Target, a serine/threonine protein kinase from Tylenchina (possibly a single domain): MSTGVVNPTTKEFICGVKYRLIRKIGSGSFGDIYLGINITNGEEVAVKIESSKARHPQLLYESKVYKILQGGVGIPHIRWYGVERDFNILVMDLLGPSLEDLFICSRRFTMKTVLMLADQMIGRIEYVHVKNFIHRDIKPDNFLMGIGRHCNKLFLIDFGLAKKFRDSRTRAHIAYARTRT

Starting binder, a nanobody: QVQLQESGGGLVQAGGSLRLSCAASGRTDSIDAMGWFRQAPGKEREFVATVYFEDDSKVYADFVKGRFTLSRDNAKNMVYLQMNSLKPEDTAVYYCGARTGAGTAVLGIGDAYWGQGTQVTVSS

Predicted starting complex, target first:
Amino acid sequence: MSTGVVNPTTKEFICGVKYRLIRKIGSGSFGDIYLGINITNGEEVAVKIESSKARHPQLLYESKVYKILQGGVGIPHIRWYGVERDFNILVMDLLGPSLEDLFICSRRFTMKTVLMLADQMIGRIEYVHVKNFIHRDIKPDNFLMGIGRHCNKLFLIDFGLAKKFRDSRTRAHIAYARTRT
Amino acid sequence: QVQLQESGGGLVQAGGSLRLSCAASGRTDSIDAMGWFRQAPGKEREFVATVYFEDDSKVYADFVKGRFTLSRDNAKNMVYLQMNSLKPEDTAVYYCGARTGAGTAVLGIGDAYWGQGTQVTVSS
């Protein structure tokens, strides 16, 4: 039986009933990212945590954007969102290194790999635009490789700054772009 | 490149104990997590316990409820699962798993290494 709720910087933090935080694996401008594990089935997850008292809280909005985008290729699955104690918490698919991480590690890409990644990046951005959103923070840090059987699949993350299109001209533009491809 | 060998399985009466062992060999320096999963006939593979090598933190499945204890011997690349108060429901093939390299494999999903399994049978 768990010993209760503690802050996310301790080893005993469990959120969403079943997701125990293990250790911090990254930081973003809007909060920390932890490795978590589902204690019922052993599945590892990513847990994004933001103080509910943050100057510009974005995690709830980001979770709503993810829900709208669900089902798209290269869009991580959201597993749970909630507020526990003083934290906004988003549980999602665990992903691999970002393109930025891979460049820092001096990994060499073949031309075939470069073209494959570029094609996937364009596809991810196009999907978001078809859903009437502009990501507004496109950079290598926000494209992550998948893990395991998805290790060749590129995922787009960090929708906290995404902005929705509103008018019929935007929809006409989107329709025109689809007929061109 | 990593090879895993389980041992210690067998037949035991309900309430009894068994100690499973998993030996890792090959390129073991890159292992950053090891753990145990189990699979009963006709059921999906089920998480039991994991230890993360960076900080020696251990995570147990909810059904364990303090009955199982995971430990490791760093010098020998060995992981042990002490199973006490065994129930017939614990009957399964127990698999040792290992993950190597940061961000390249997820224990239970992806590019983890697995042993062949060891049978545990708990009679009532």

The site centred on target strands carrying hydrophobic Ile22, Leu35 and Ile37 and charged Arg20, Arg23 and Glu44, beside a turn running from Ile39 to Gly42. The nanobody initially met it mostly through its framework and second binding loop, CDR2. All structures and binding changes here came from a computational model that scored predicted interfaces, and none was measured. Numbering is sequential along each chain, rather than by an antibody scheme, and every swap was in the binder.

The first trial put phenylalanine in place of Tyr52, tyrosine in place of Lys58 and leucine in place of Gly110. Predicted affinity decreased, and the model could not place the binder confidently. Tyr52, in CDR2, had rested on the target's Ile22 and Leu35 while hydrogen-bonding to Glu44. Phenylalanine keeps the ring but lacks the hydroxyl, a possible cause of the loss.

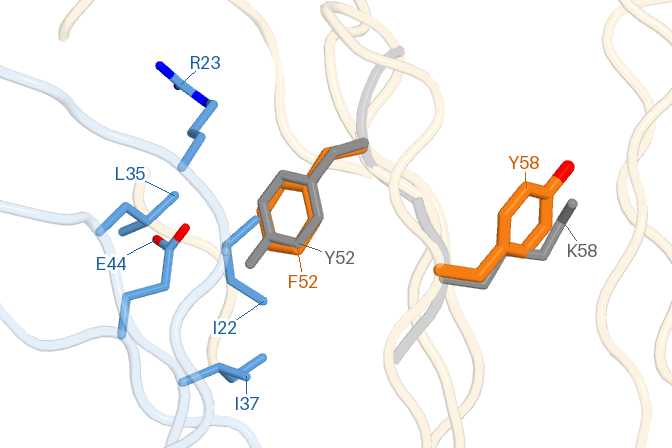
Phenylalanine in place of Tyr52 and tyrosine in place of Lys58 near target Ile22, Leu35 and Glu44, with old side chains gray, new ones orange and target residues blue. Only one of the repeated predictions is pictured each time, with dashes for its possible hydrogen bonds; the text goes by what most predictions agree on, which may be fewer bonds.

Next came glutamate in place of Asp55, glutamine in place of Arg99 and valine in place of Asp111. The variant was inferior by the score. Arg99, in CDR3, had formed a salt bridge with the target's Glu44 but also lay near the like charge of Arg23. Glutamine would remove both attraction and repulsion, and no reliable pose emerged to clarify the balance.

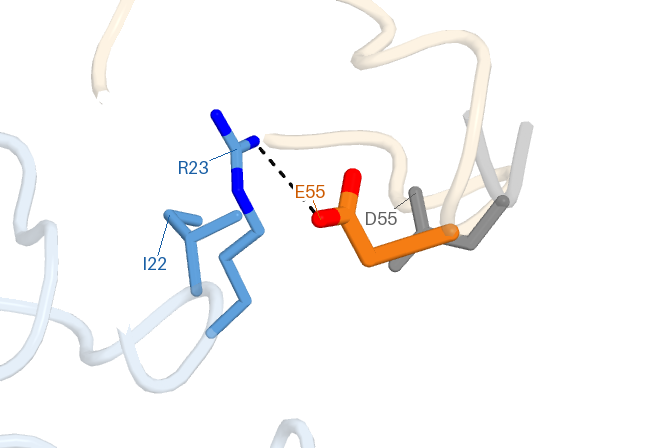
Glutamate in place of Asp55, with target Ile22 and Arg23.

With arginine in place of Tyr52, methionine in place of Lys58 and isoleucine in place of Leu107, the modelled interaction got weaker and its geometry uncertain. Arginine could in principle pair with the target's Glu44, but it may be a poor substitute for a ring lying on hydrophobic side chains.

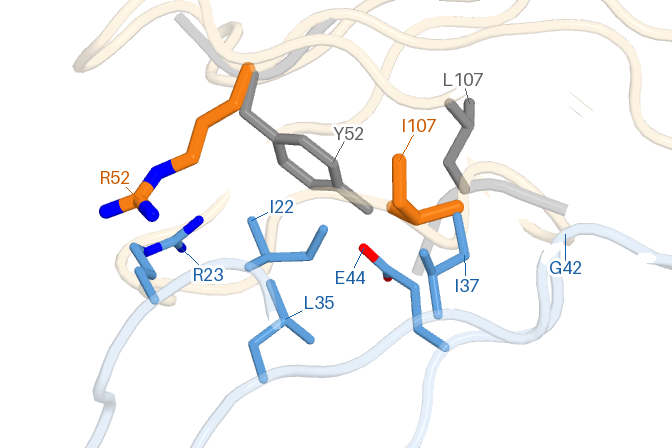
Arginine in place of Tyr52 and isoleucine in place of Leu107, overlaid on the earlier pose near target Ile22, Leu35 and Glu44.

The fourth trial used aspartate in place of Glu54, serine in place of Gly110 and asparagine in place of Asp111. It was predicted to impair binding, again without a dependable pose. Only Glu54 had made a substantial contact, a salt bridge to the target's Arg23. Aspartate offers the same charge with less reach, though the cause remained unclear.

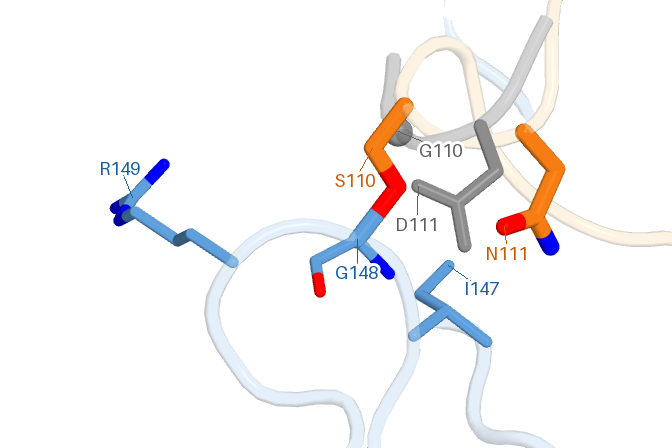
Serine in place of Gly110 and asparagine in place of Asp111, with target Ile147, Gly148 and Arg149.

Threonine in place of Tyr52, glutamine in place of Arg99 and aspartate in place of Gly103 made the nanobody less likely to bind, by the model. No placement was convincing. The swaps removed both side chains that had bonded to the target's Glu44, perhaps leaving it without a partner.

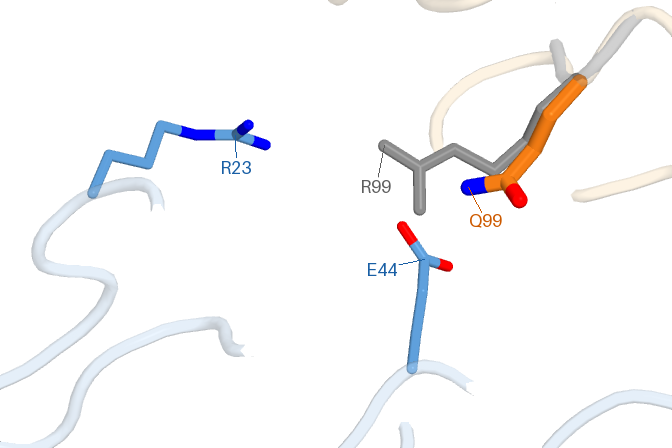
Glutamine in place of Arg99, overlaid on the earlier pose with target Arg23 and Glu44.

The sixth trial introduced tyrosine in place of Asp32, arginine in place of Ala33 and glycine in place of Leu107. Predicted affinity increased greatly, and this became the best design so far. None of the old residues had held a steady contact. Now, in a shifted pose, CDR1 engaged the target's Glu44: Tyr32 hydrogen-bonded to it, Arg33 formed a salt bridge, and both packed against it. Trading an acid for a donor and adding a positive charge plausibly suited this carboxylate. Gly107 made no lasting contact, but the swaps' contributions were not separated.

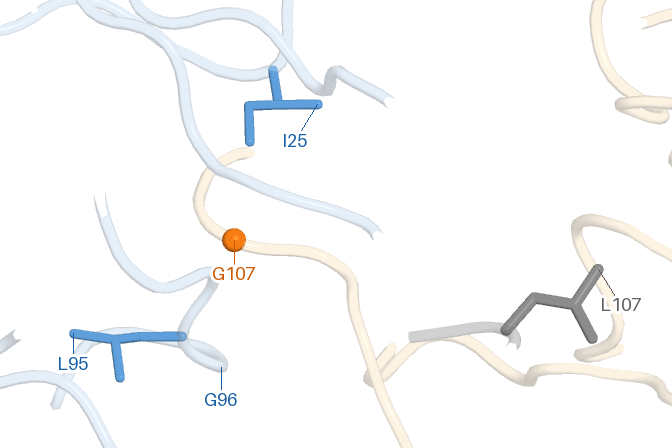
Glycine in place of Leu107 near target Ile25, Leu95 and Gly96, with the old binder overlaid on the new pose.

On that design, tyrosine in place of Glu54, serine in place of Val106 and methionine in place of Ile109 proved inferior by the score. Tyr54 lay against the target's Arg23 but could not keep the salt bridge. Met109 still touched the target's Leu94 but lost Ile147. Either loss might have mattered in this setting.

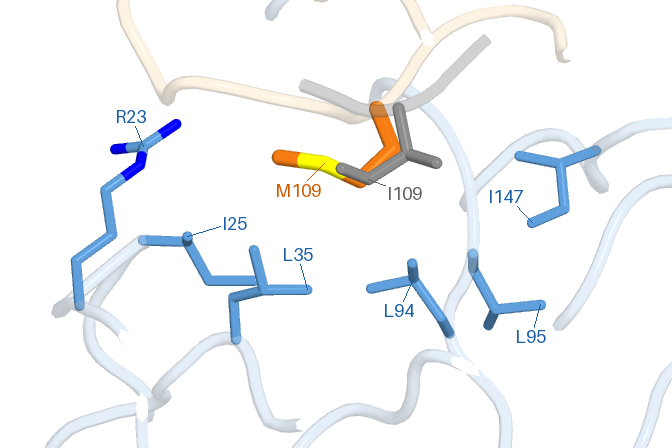
Methionine in place of Ile109, with target Leu94 and Ile147.

The eighth trial placed serine in place of Asp29, isoleucine in place of Ser57 and tyrosine in place of Thr104. The modelled interaction got stronger, and all three swaps were kept. Ser57 had only grazed the target, whereas Ile57 settled against its Ile22. Tyr104 likewise turned a glancing contact into packing on the target's Pro97 and Cys105. Larger side chains probably covered more nonpolar surface. Ser29 stayed out of steady contact, while Arg33 gained a hydrogen bond to the target's Gly42 backbone.

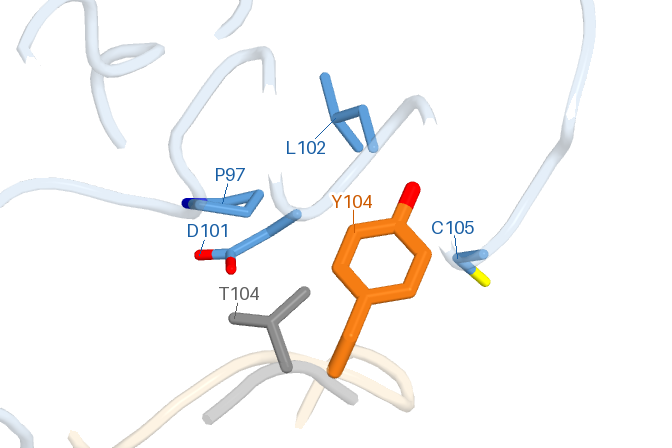
Tyrosine in place of Thr104, with target Pro97 and Cys105.

Isoleucine in place of Glu54, glutamine in place of Arg99 and glycine in place of Ile109 followed. They were predicted to improve binding, giving a new best design so far. The contacts explained this poorly. Position 54 only brushed the target's Arg23 before and after, Gly109 gave up packing on its Ile147, and binder positions 33 and 99 both lost salt bridges to its Glu44. The visible gain was a backbone hydrogen bond between framework Phe47 and the target's Thr40. Gln99 had appeared in two losing variants, so a swap's value cannot simply be read from its group's result.

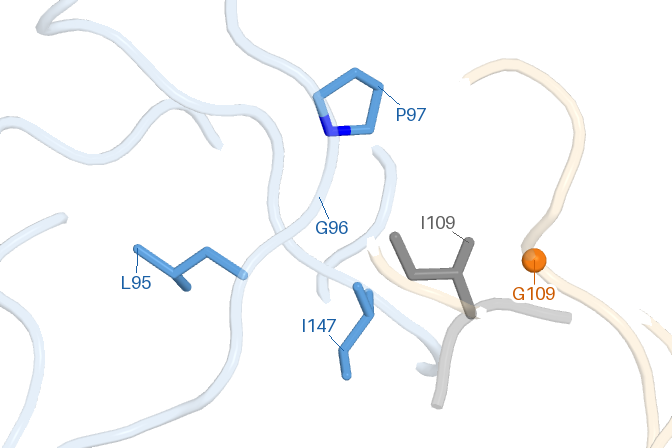
Glycine in place of Ile109, with target Pro97 and Ile147.

In the tenth trial, phenylalanine in place of Tyr52, valine in place of Ile54 and glutamate in place of Asp55 made predicted affinity decrease sharply. Phe52 touched more hydrophobic residues but could not hydrogen-bond to the target's Glu44, while Glu55 preserved Asp55's salt bridge to Arg23. The pose shifted, and Phe47 lost its hold on the target's Ile37 and Thr40. Extra packing apparently did not compensate.

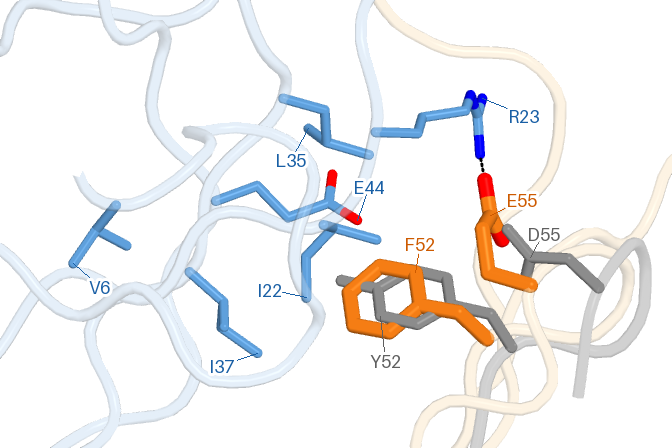
Phenylalanine in place of Tyr52 and glutamate in place of Asp55, with target Ile22, Arg23 and Glu44.

Lysine in place of Arg33, asparagine in place of Ile57 and tyrosine in place of Lys58 left the binder less likely to bind, by the model. Lys33 paired with the target's Glu44 but lacked arginine's bond to Gly42. Asn57 exchanged hydrophobic packing for hydrogen bonds to the target's Arg20 and Ile22 backbone. Tyr58 kept the bond to Arg20, which used the binder's backbone. The Phe47 backbone bond and Asp55 salt bridge disappeared, perhaps outweighing the new polar contacts.

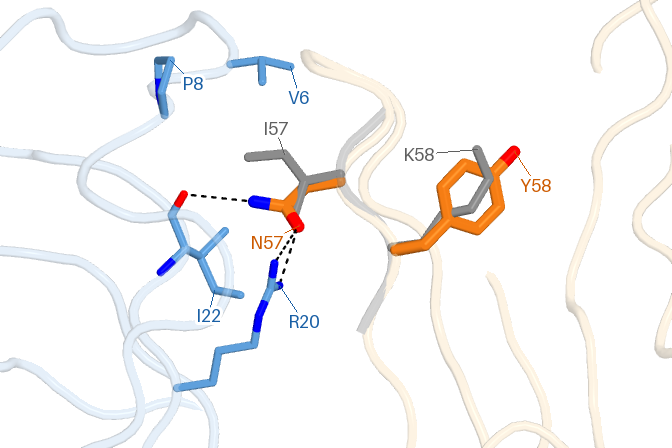
Asparagine in place of Ile57 and tyrosine in place of Lys58, with target Arg20 and Ile22.

The twelfth trial had alanine in place of Arg33, glutamate in place of Ile54 and glycine in place of Val106. It was far inferior by the score. Alanine reached neither Gly42 nor Glu44 on the target, the pose moved, and the Phe47 backbone bond broke. Glu54 formed a salt bridge to the target's Arg23 as Asp55 lost its own, suggesting that the second acid merely took over.

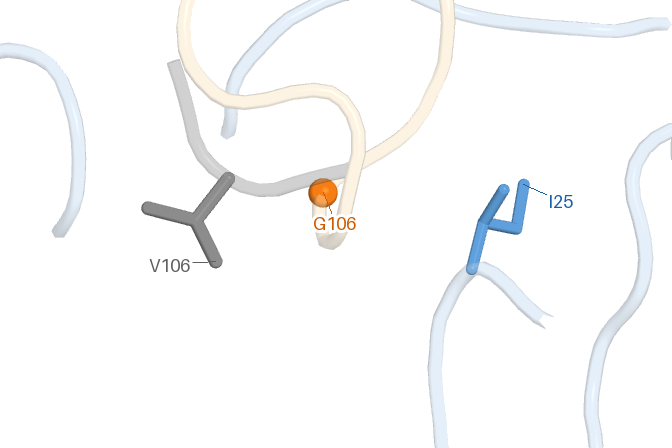
Glycine in place of Val106 near target Ile25, with the old binder overlaid on the new pose.

With leucine in place of Tyr32, threonine in place of Ile57 and isoleucine in place of Val59, the modelled interaction got much weaker and no trustworthy pose remained. Leucine cannot reproduce Tyr32's hydrogen bond to the target's Glu44, and threonine offers Ile22 less nonpolar surface. Val59 had already fitted against the target's Arg20 and Ile37, so extra bulk may have been unwelcome.

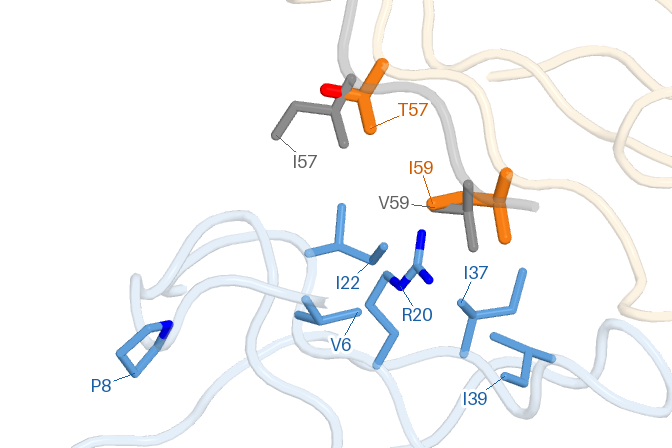
Isoleucine in place of Val59 and threonine in place of Ile57, with target Arg20, Ile22 and Ile37.

Serine in place of Arg33, tyrosine in place of Asp55 and methionine in place of Val106 were predicted to impair binding severely. The pose was unresolved. Serine is probably too short to span the target's Gly42 and Glu44, and tyrosine has no charge to offer its Arg23.

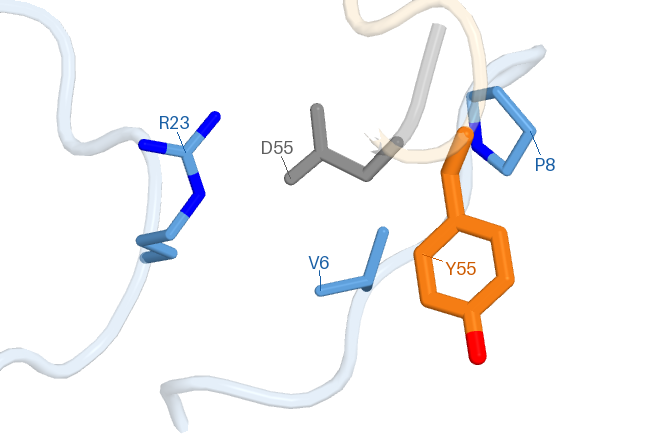
Tyrosine in place of Asp55, overlaid on the earlier pose with target Val6, Pro8 and Arg23.

The fifteenth trial combined lysine in place of Ile54, threonine in place of Asp55 and arginine in place of Gly103. Predicted affinity decreased steeply. An acid beside the target's Arg23 had become neutral, with a positive neighbour, which likely suited that arginine poorly. Arg103 reached the target's Cys105, but the binder shifted and lost its backbone bonds to Thr40 and Arg20.

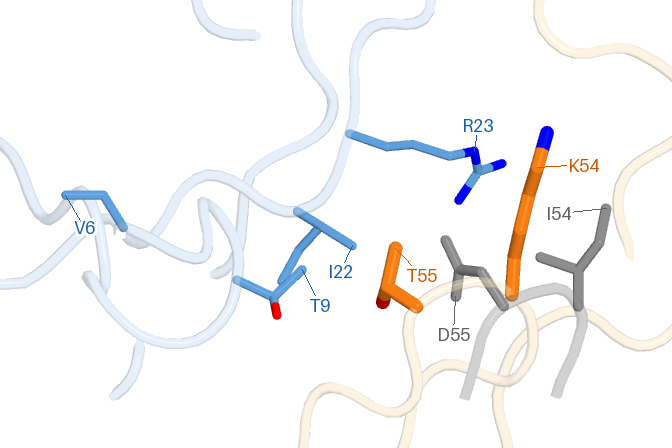
Threonine in place of Asp55 and lysine in place of Ile54, with target Ile22 and Arg23.

Phenylalanine in place of Tyr32, lysine in place of Tyr52 and serine in place of Gly103 made the design much less likely to bind, by the model, which found no secure placement. Both tyrosine hydroxyls that had bonded to the target's Glu44 were gone, and lysine's charge was apparently no replacement.

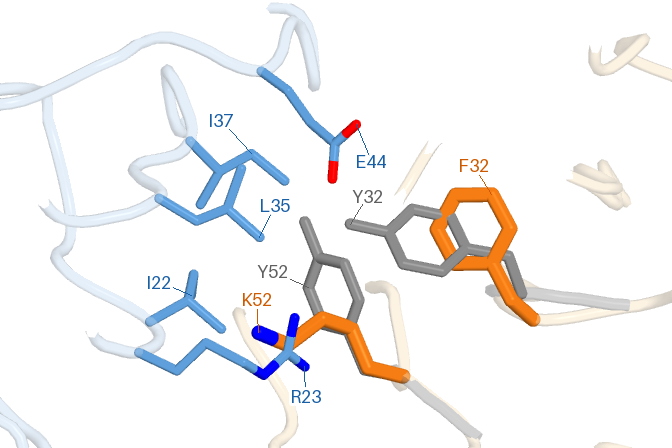
Lysine in place of Tyr52 and phenylalanine in place of Tyr32, overlaid on the earlier pose with target Ile22 and Glu44.

The seventeenth trial put tyrosine in place of Arg33, arginine in place of Gln99 and glycine in place of Tyr104. The modelled interaction got far weaker, with the pose in doubt. Gln99 and Tyr104 had been making only marginal contacts, so losing Arg33's grip on the target's Gly42 and Glu44 was the more evident suspect.

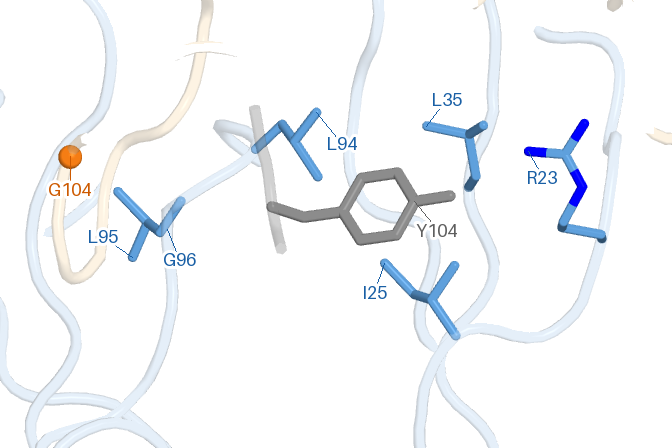
Glycine in place of Tyr104, overlaid on the earlier pose with target Ile25, Leu94 and Gly96.

The overall best came from the ninth trial and carried the swaps of the sixth and eighth as well. It was far superior to the start by the score, with a confidently predicted interface.

Final design: QVQLQESGGGLVQAGGSLRLSCAASGRTSSIYRMGWFRQAPGKEREFVATVYFIDDIKVYADFVKGRFTLSRDNAKNMVYLQMNSLKPEDTAVYYCGAQTGAGYAVGGGGDAYWGQGTQVTVSS

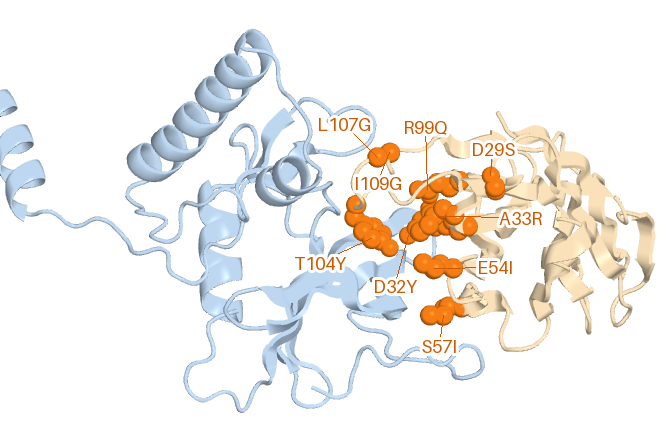
The whole final complex, with the target pale blue, the binder pale orange and side chains that differ from the start as orange spheres.

Although no swap was tested alone, the predictions favored surrounding the target's Glu44 with tyrosines at binder positions 32 and 52 and an arginine at 33 that also reached the Gly42 backbone. They favored hydrophobic cover for the target's Ile22 from Tyr52 and Ile57, and for its Ile37 from Phe47 and Val59, along with an aspartate at 55 facing its Arg23. Framework Phe37 and Phe47 lay against the target's turn, and backbone bonds from binder positions 47 and 58 held its Thr40 and Arg20. By the model, the changes to avoid were removing either tyrosine hydroxyl, replacing Arg33 or Asp55, making position 57 polar, and gaining new contacts at the cost of the framework's seat on the turn.